Biochemist: The target is a eukaryotic NTF2 domain-containing protein: MEEQVEMVGRAFVDHYYHLFDNDRAALSSLYQPTSILTFEGQKIVGVDDISSKLHQLPFDQSKHLISTIDSQPSSSSGGIMVFVSGSLQLPGEEHQLRFSQMFHLIPTPQGSFFVQNDIFRFNYG

The starting minibinder is: SAGLHYFRAYIYTRKAEAARDERDAREYAREVHRRLDRLLELSRDQEVVIEGVRRSAREVRELAREAREELRRVEERRARRRAAQ

Predicted complex (target, then binder):
């Protein structure tokens, strides 16, 4: 079911960055108490702390421009690994910031997905 | 915003450490100082928000001092790597 995995991965990425750029507070609904975000090497666990970190970022009016999305099944239990590369555009800044982000998505009983693991890095060189 | 200038100073410090060309590393270091200068200017007569925390001018001066010190450590690590080549 590789086609379904790629379709889910793309749909998730489109949804995630739409929320990030337009309704960042809503991102908290994608995480659970076991979720881990690593942002530029800082590890953050749990919905409240992850939501607080994302709100602290000076990315108001940001635009994520997605370049590539790769998706793989992570296990026979329906988990999906998603790897994203792209650029972050911030108002008032002429240079875009290249980034990479990995999501590990776990199915919920309701037929949706939550983010178990989230790793974000700017690409410096 | 003050938070964005502080964040950019962090980014350019990381770029300076990763740069393969010394000219690029020096340009990134200059950008760190420019961003911290702007941060200090914005905080002179008002509190600013950095990393979700309202900071006084004194606190911003301390953050900027620490950021410049980190850049100096980066420059020292680069010099050691070059000497080992």
């Amino acid at each position: 079911m590789e086609e379904q995995v790629e379709m889910v991965g793309r749909a998730f990425v489109d949804h995630y960055y739409h929320l990030f750029d337009n309704d960042r507070a809503a991102l908290s609904s994608l995480y659970q108490p076991t979720s881990i975000l690593t942002f530029e090497g800082q590890k953050i666990v749990g919905v409240d702390d992850i939501s607080s970190k994302l709100h602290q970022l000076p990315f108001d009016q940001s635009k994520h421009l997605i370049s590539t999305i790769d998706s793989q099944p992570s296990s026979s239990s329906g988990g999906i690994m998603v790897f994203v590369s792209g650029s972050l555009q911030l108002p008032g800044e002429e240079h875009q910031l290249r980034f990479s982000q990995m999501f590990h998505l776990i199915p919920t009983p309701q037929g949706s997905f939550f983010v178990q693991n989230d790793i974000f890095r700017f690409n410096y060189g | 915003s003050a938070g964005l200038h502080y964040f950019r100073a962090y980014i350019y410090t990381r770029k300076a450490e990763a740069a393969r060309d010394e000219r690029d590393a020096r340009e990134y270091a200059r950008e760190v100082h420019r961003r911290l200068d702007r941060l200090l200017e914005l905080s002179r007569d008002q509190e600013v928000v950095i990393e979700g925390v309202r900071r006084s001018a004194r606190e911003v001066r301390e953050l900027a001092r620490e950021a410049r010190e980190e850049l100096r450590r980066v420059e020292e690590r680069r010099a050691r790597r070059r000497a080992a080549q």

Structural biologist: Every structure and every verdict on binding here is a prediction, not a measurement.

Biochemist: The first step makes F7->H and Y12->M in the binder's first helix. What do the original residues touch, and what happens?

Structural biologist: F7 rests against target P58, F59 and F122, while Y12 only grazes target H95. The variant ranks far lower than its parent, the best design so far, and cannot be placed confidently on the target. Polar histidine may suit that nonpolar patch poorly, but either substitution could be responsible.

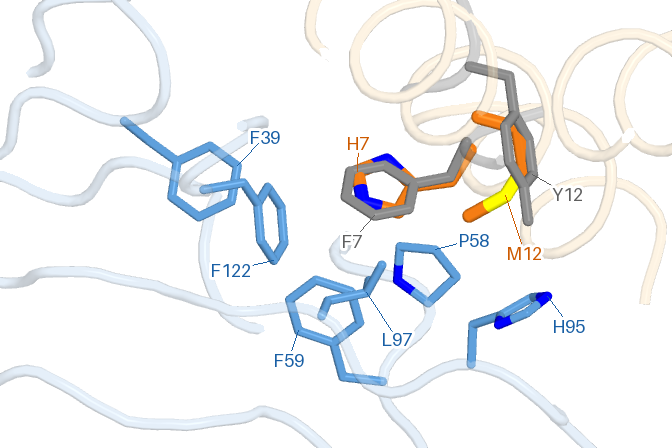
Binder F7->H and Y12->M near target P58, F59, H95 and F122, with old side chains gray, new ones orange and target residues blue. In every panel, a dashed line is a polar contact in that particular model; the discussion ignores those that don't recur across predictions.

Biochemist: What about Y12->I with R14->H?

Structural biologist: Y12 has just that light contact, whereas R14 forms a salt bridge with target E40, leans on target Y124 and lies near the target's like-charged R121. The pair underperforms badly in silico, and no reliable binding geometry emerges. Shorter, mostly neutral histidine would probably lose the salt bridge, though position 12 may matter too.

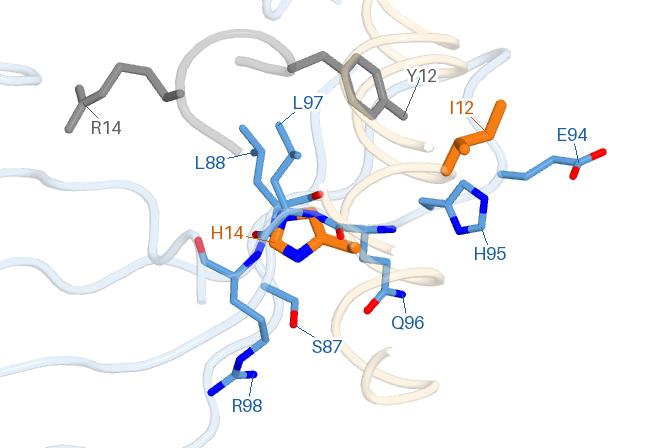
Binder R14->H and Y12->I, laid onto the parent's pose, with target H95, Q96, L97 and R98.

Biochemist: And F7->I together with R8->N?

Structural biologist: F7 covers the nonpolar patch. R8 lies against target E93 and L97, forms a salt bridge with that glutamate and hydrogen-bonds to the backbone of target H95. The modelled interaction gets weaker. I7 keeps the same partners, but N8 only skims E93 and L97, and binder I11 shifts from target Y124 to L97. Losing either the aromatic ring or arginine's reach could account for the decline.

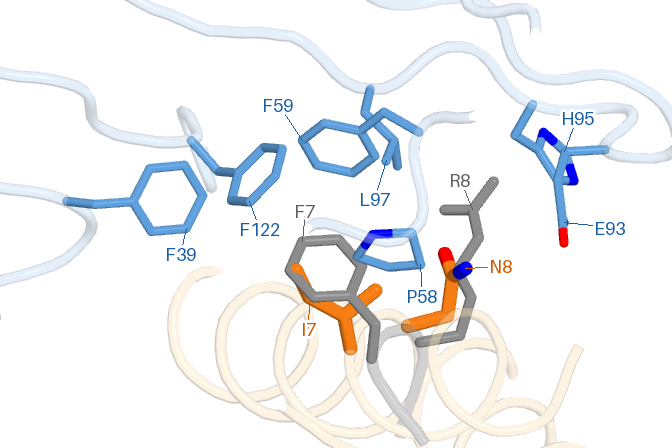
Binder F7->I and R8->N beside target P58, F59, E93, L97 and F122.

Biochemist: Suppose R8->N comes with I11->V instead.

Structural biologist: In the parent, R8 pairs with target E93, and I11, a helical turn along, meets target F122 and Y124. The ranking is essentially unchanged, so the parent stays. N8 hydrogen-bonds to E93, and V11 settles against target L97 instead of the two rings. The salt bridge at position 8 seems dispensable here, which casts suspicion on F7->I in the previous step without isolating it.

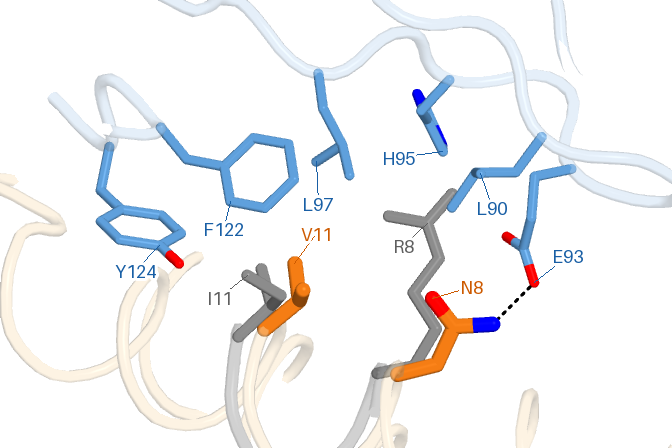
Binder R8->N and I11->V with target E93, L97, F122 and Y124.

Biochemist: How does R14->K fare alongside E51->H?

Structural biologist: R14 bridges to target E40 and touches Y124, while E51, in a binder loop, brushes target Q56. This combination is expected to reduce affinity. K14 still meets Y124 but loses the salt bridge, and H51 makes only glancing contact with target Q56 and P58. Positive charge alone may not replace arginine's reach and geometry, although the loop substitution could contribute.

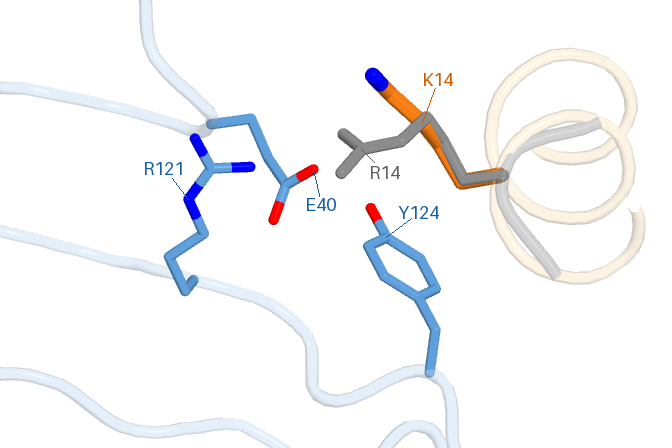
Binder R14->K near target E40, R121 and Y124.

Biochemist: What comes of Y12->Q and G52->Q?

Structural biologist: Both sit at the margin, Y12 by target H95 and loop residue G52 by target Q56. The modelled interface deteriorates sharply, leaving no dependable placement. Such faint contacts don't explain it. Glycine may permit a loop shape that glutamine resists, or Y12 may matter more than its contacts suggest.

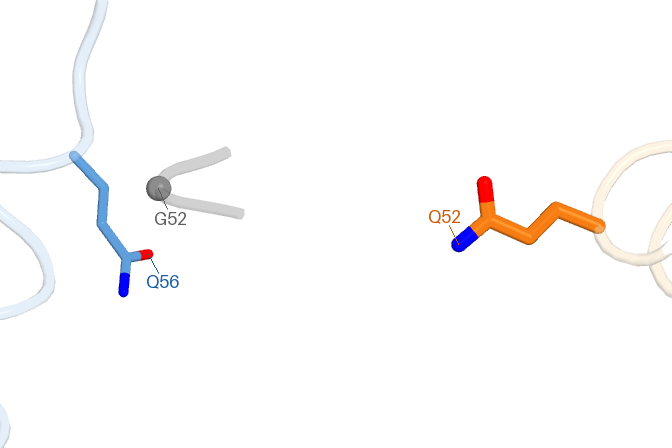
Binder G52->Q, superimposed on the parent's pose, near target Q56.

Biochemist: Next is I11->V with K15->L.

Structural biologist: I11 touches target F122 and Y124, and K15 also lies along Y124. The variant performs about as well as the parent in silico and is not kept. V11 again moves to target L97, while L15 contacts target H95 and Y124. The gains and losses in packing may simply cancel.

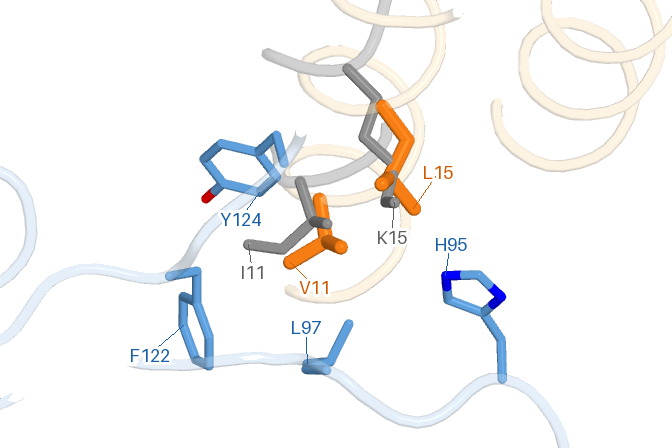
Binder I11->V and K15->L beside target H95, L97, F122 and Y124.

Biochemist: What does R8->F do alone?

Structural biologist: It removes the arginine that engages target E93, L97 and the H95 backbone. The design ranks far lower, with no trustworthy bound arrangement. Since asparagine is tolerated here in one pairing, lost charge is unlikely to be the whole reason. A rigid, bulky ring probably fits poorly against this target loop.

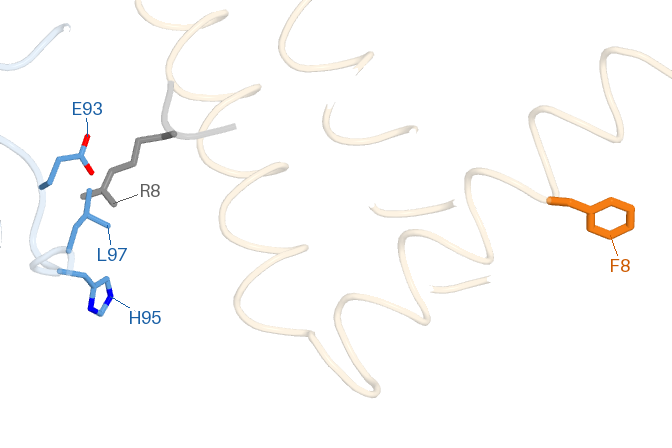
Binder R8->F, laid onto the parent's pose, with target E93, H95 and L97.

Biochemist: And I11->Y alone?

Structural biologist: I11 sits against target F122 and Y124. With tyrosine, the modelled interaction gets stronger, and this design becomes the parent. Y11 keeps both partners, adds packing with target H95 and L97, and hydrogen-bonds to H95. Binder F7 also gains contact with L97 as binder R8 loses it. The larger ring appears to span a surface that isoleucine only partly covers, with its hydroxyl finding a polar partner at the edge.

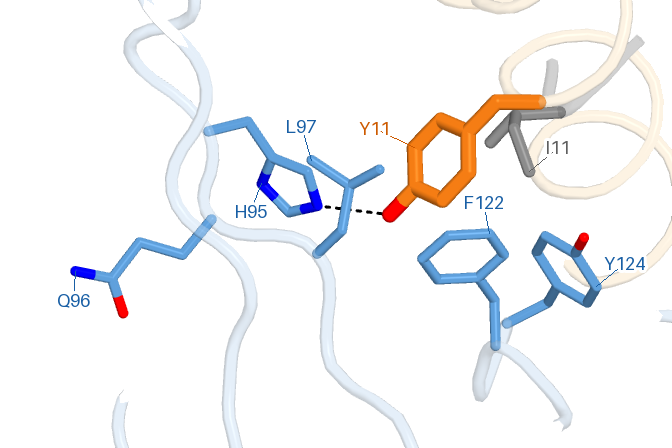
Binder I11->Y among target H95, L97, F122 and Y124.

Biochemist: With Y11 in place, what about R8->M and K15->A?

Structural biologist: In this parent, R8 lies against target E93 and forms a salt bridge with it, and K15 rests on target Y124. The pair outperforms the parent in silico, so both substitutions are carried forward. M8 contacts target E93 and L97, while A15 hardly reaches Y124. Flexible methionine may supply nonpolar packing where phenylalanine seems too rigid, but the credit cannot be divided between the two changes.

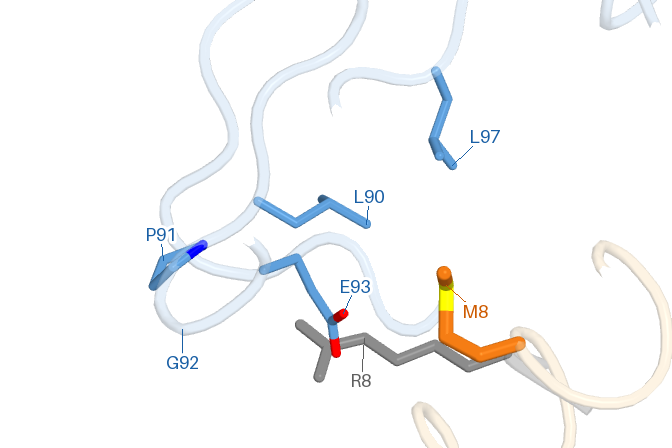
Binder R8->M near target L90, E93 and L97.

Biochemist: The next step combines L4->R and L40->E.

Structural biologist: L4, early in the first helix, nestles against target P58 and E93. Binder L40, in the second helix, has no consistent target contact. Predicted affinity drops steeply. R4 hydrogen-bonds to the backbone of target P58 and P91, touches L90 and forms a salt bridge with E93. However, binder Y11 loses its hydrogen bond and packing with target H95, which binder Y12 now touches. Arginine may pull the helix out of position, or glutamate may disturb the binder's own fold, so added polar contacts are no guarantee of a gain.

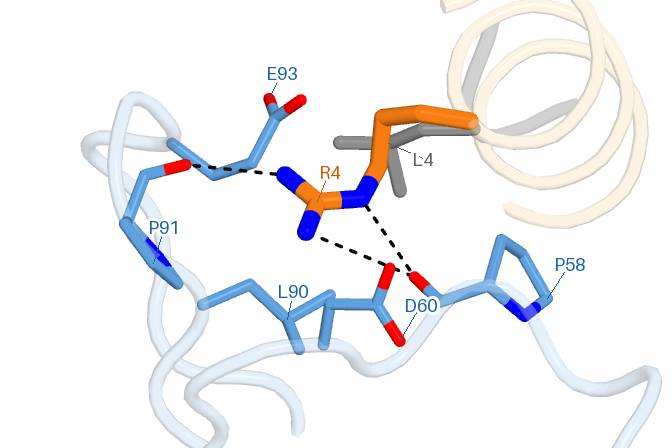
Binder L4->R with target P58, L90, P91 and E93.

Biochemist: What happens with M8->N?

Structural biologist: M8 lies across target E93 and L97. The modelled interface deteriorates when it is replaced. N8 only brushes E93 and no longer reaches L97, suggesting that methionine's length and nonpolar surface are useful in this parent.

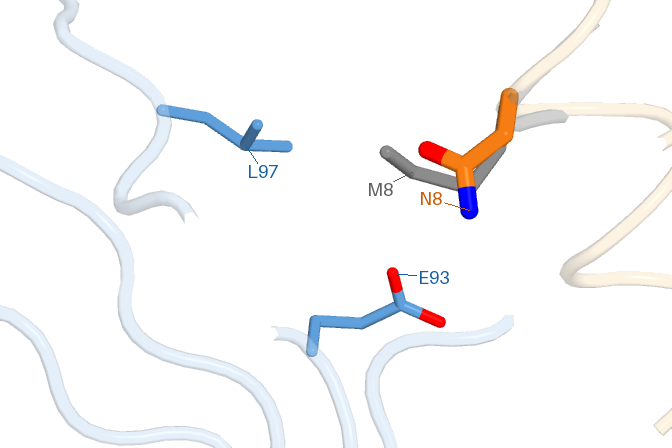
Binder M8->N beside target E93 and L97.

Biochemist: How about Y11->F with R35->H?

Structural biologist: Y11 hydrogen-bonds to target H95 and contacts it along with L97, F122 and Y124. R35 reaches from the binder's second helix to form a salt bridge with target E93. This variant ranks lower. F11 loses H95 but keeps the rest, and H35 makes a hydrogen bond in place of the salt bridge. Binder Y12 gains hydrogen bonds to E93 and H95, while binder L4 loses E93. The missing hydroxyl, the missing charge or both may be the cause.

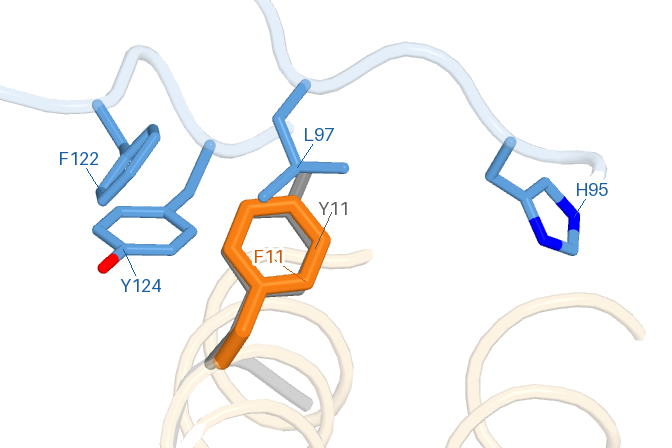
Binder Y11->F among target H95, L97, F122 and Y124.

Biochemist: And R20->Y?

Structural biologist: R20 occupies a binder loop and makes no lasting contact with the target. The modelled interaction stays about the same, and the parent is retained. Y20 finds no regular partner either, which probably explains the indifference.

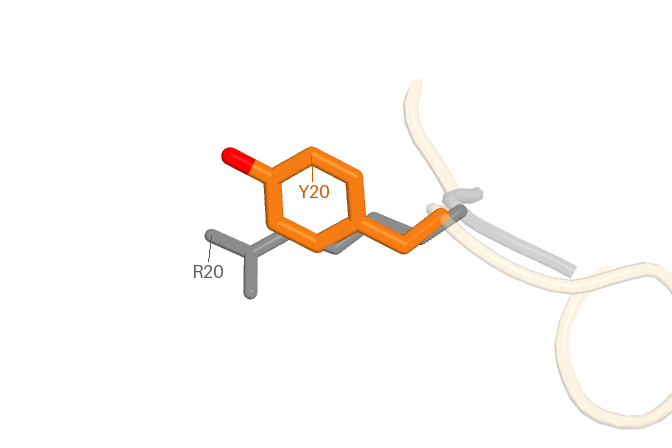
Binder R20->Y, with no target residue close enough to be drawn.

Biochemist: What does Y11->K do?

Structural biologist: It replaces the ring lying among target H95, L97, F122 and Y124. The substitution is expected to reduce affinity greatly, and the binder's position becomes uncertain. Lysine lacks a broad, flat face and would presumably put a charge against a largely nonpolar surface.

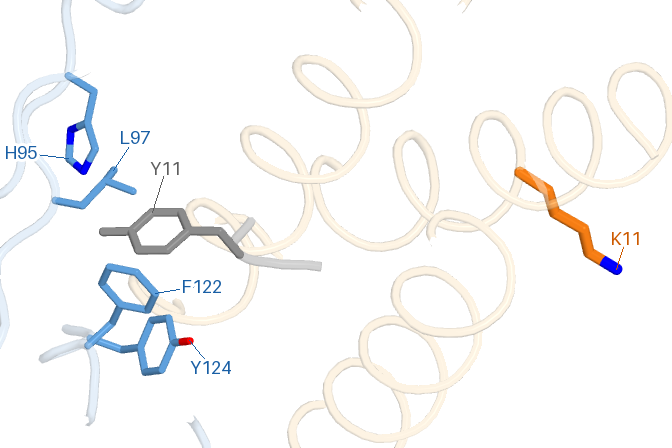
Binder Y11->K, overlaid on the parent's pose, with target H95, L97, F122 and Y124.

Biochemist: What about L4->I with Y11->S?

Structural biologist: L4 meets target P58 and E93, and Y11 spans the surface between target H95 and Y124. The modelled interaction gets much weaker. I4 merely grazes target P58, L90 and E93, and S11 retains only Y124, while binder M8 and Y12 pick up contact with H95. Packing thins at both substituted positions, so either could contribute.

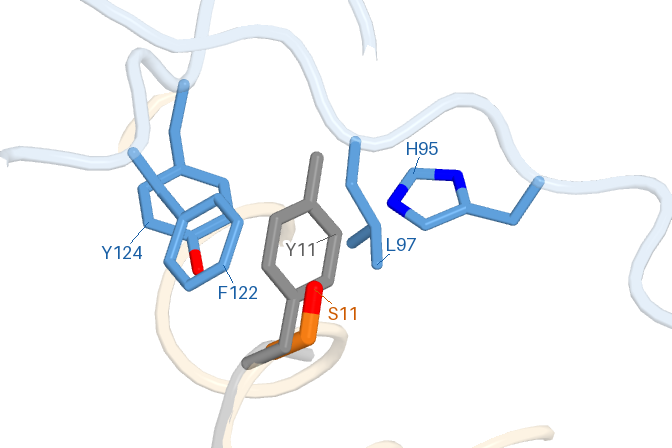
Binder Y11->S, in the variant that also has L4->I, near target H95, L97, F122 and Y124.

Biochemist: And Y11->S with L4 left alone?

Structural biologist: That isolates the tyrosine and its contacts with target H95, L97, F122 and Y124. The design again ranks far below the parent. S11 hydrogen-bonds to H95 and Y124 and sits against Y124, but loses L97 and F122. Binder M8 trades L97 for H95, binder Y12 also gains H95, and binder Y10 stops packing against target E40. Hydrogen bonds apparently cannot make up for the ring's coverage.

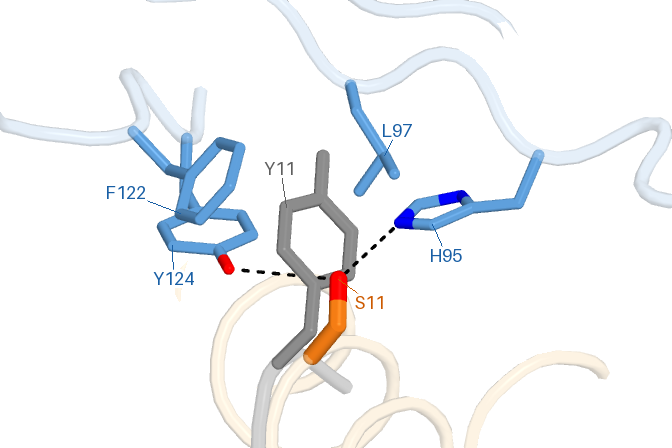
Binder Y11->S alone, near target H95, L97, F122 and Y124.

Biochemist: Which design is best overall?

Structural biologist: The one carrying I11->Y, R8->M and K15->A. It ranks far higher than the start, and its interface is predicted with confidence. Its sequence is: SAGLHYFMAYYYTRAAEAARDERDAREYAREVHRRLDRLLELSRDQEVVIEGVRRSAREVRELAREAREELRRVEERRARRRAAQ

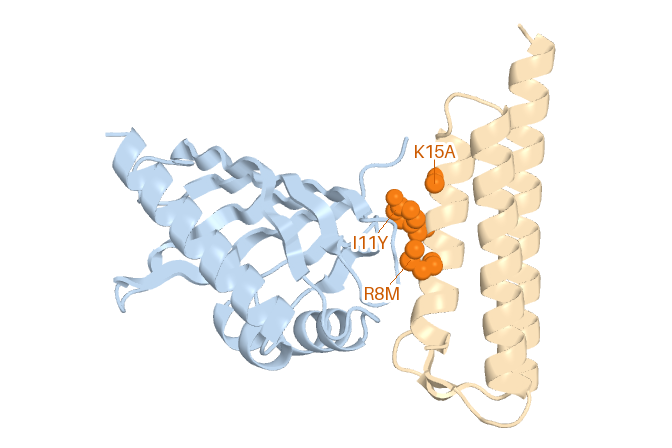
The whole final complex, with the target pale blue, the binder pale orange and the substituted side chains M8, Y11 and A15 as orange spheres.

Biochemist: So what does this target want from a binder?

Structural biologist: The predictions favor a helix that lays aromatic and nonpolar side chains across the site. Tyrosine at binder position 11 has the clearest support, covering target L97, F122 and Y124 while hydrogen-bonding to H95. Binder F7 covers target P58, F59, L97 and F122, with binder L4 alongside on P58 and E93. Position 8 does well with a flexible, nonpolar chain such as methionine. Alanine suffices at position 15 in the best design, and binder A18 touches target Y124.

Polar contacts flank this core. Binder Y10 hydrogen-bonds to target E40, binder R14 forms a salt bridge with the same glutamate, and binder R35 pairs with target E93.

The predictions disfavor serine or lysine at position 11, phenylalanine at position 8, and shortening M8 to asparagine. They also suggest caution in replacing binder L4, F7, Y12, R14 or R35, although that evidence comes only from paired substitutions. Above all, they favor hydrogen bonds that come on top of nonpolar packing over those gained at its expense.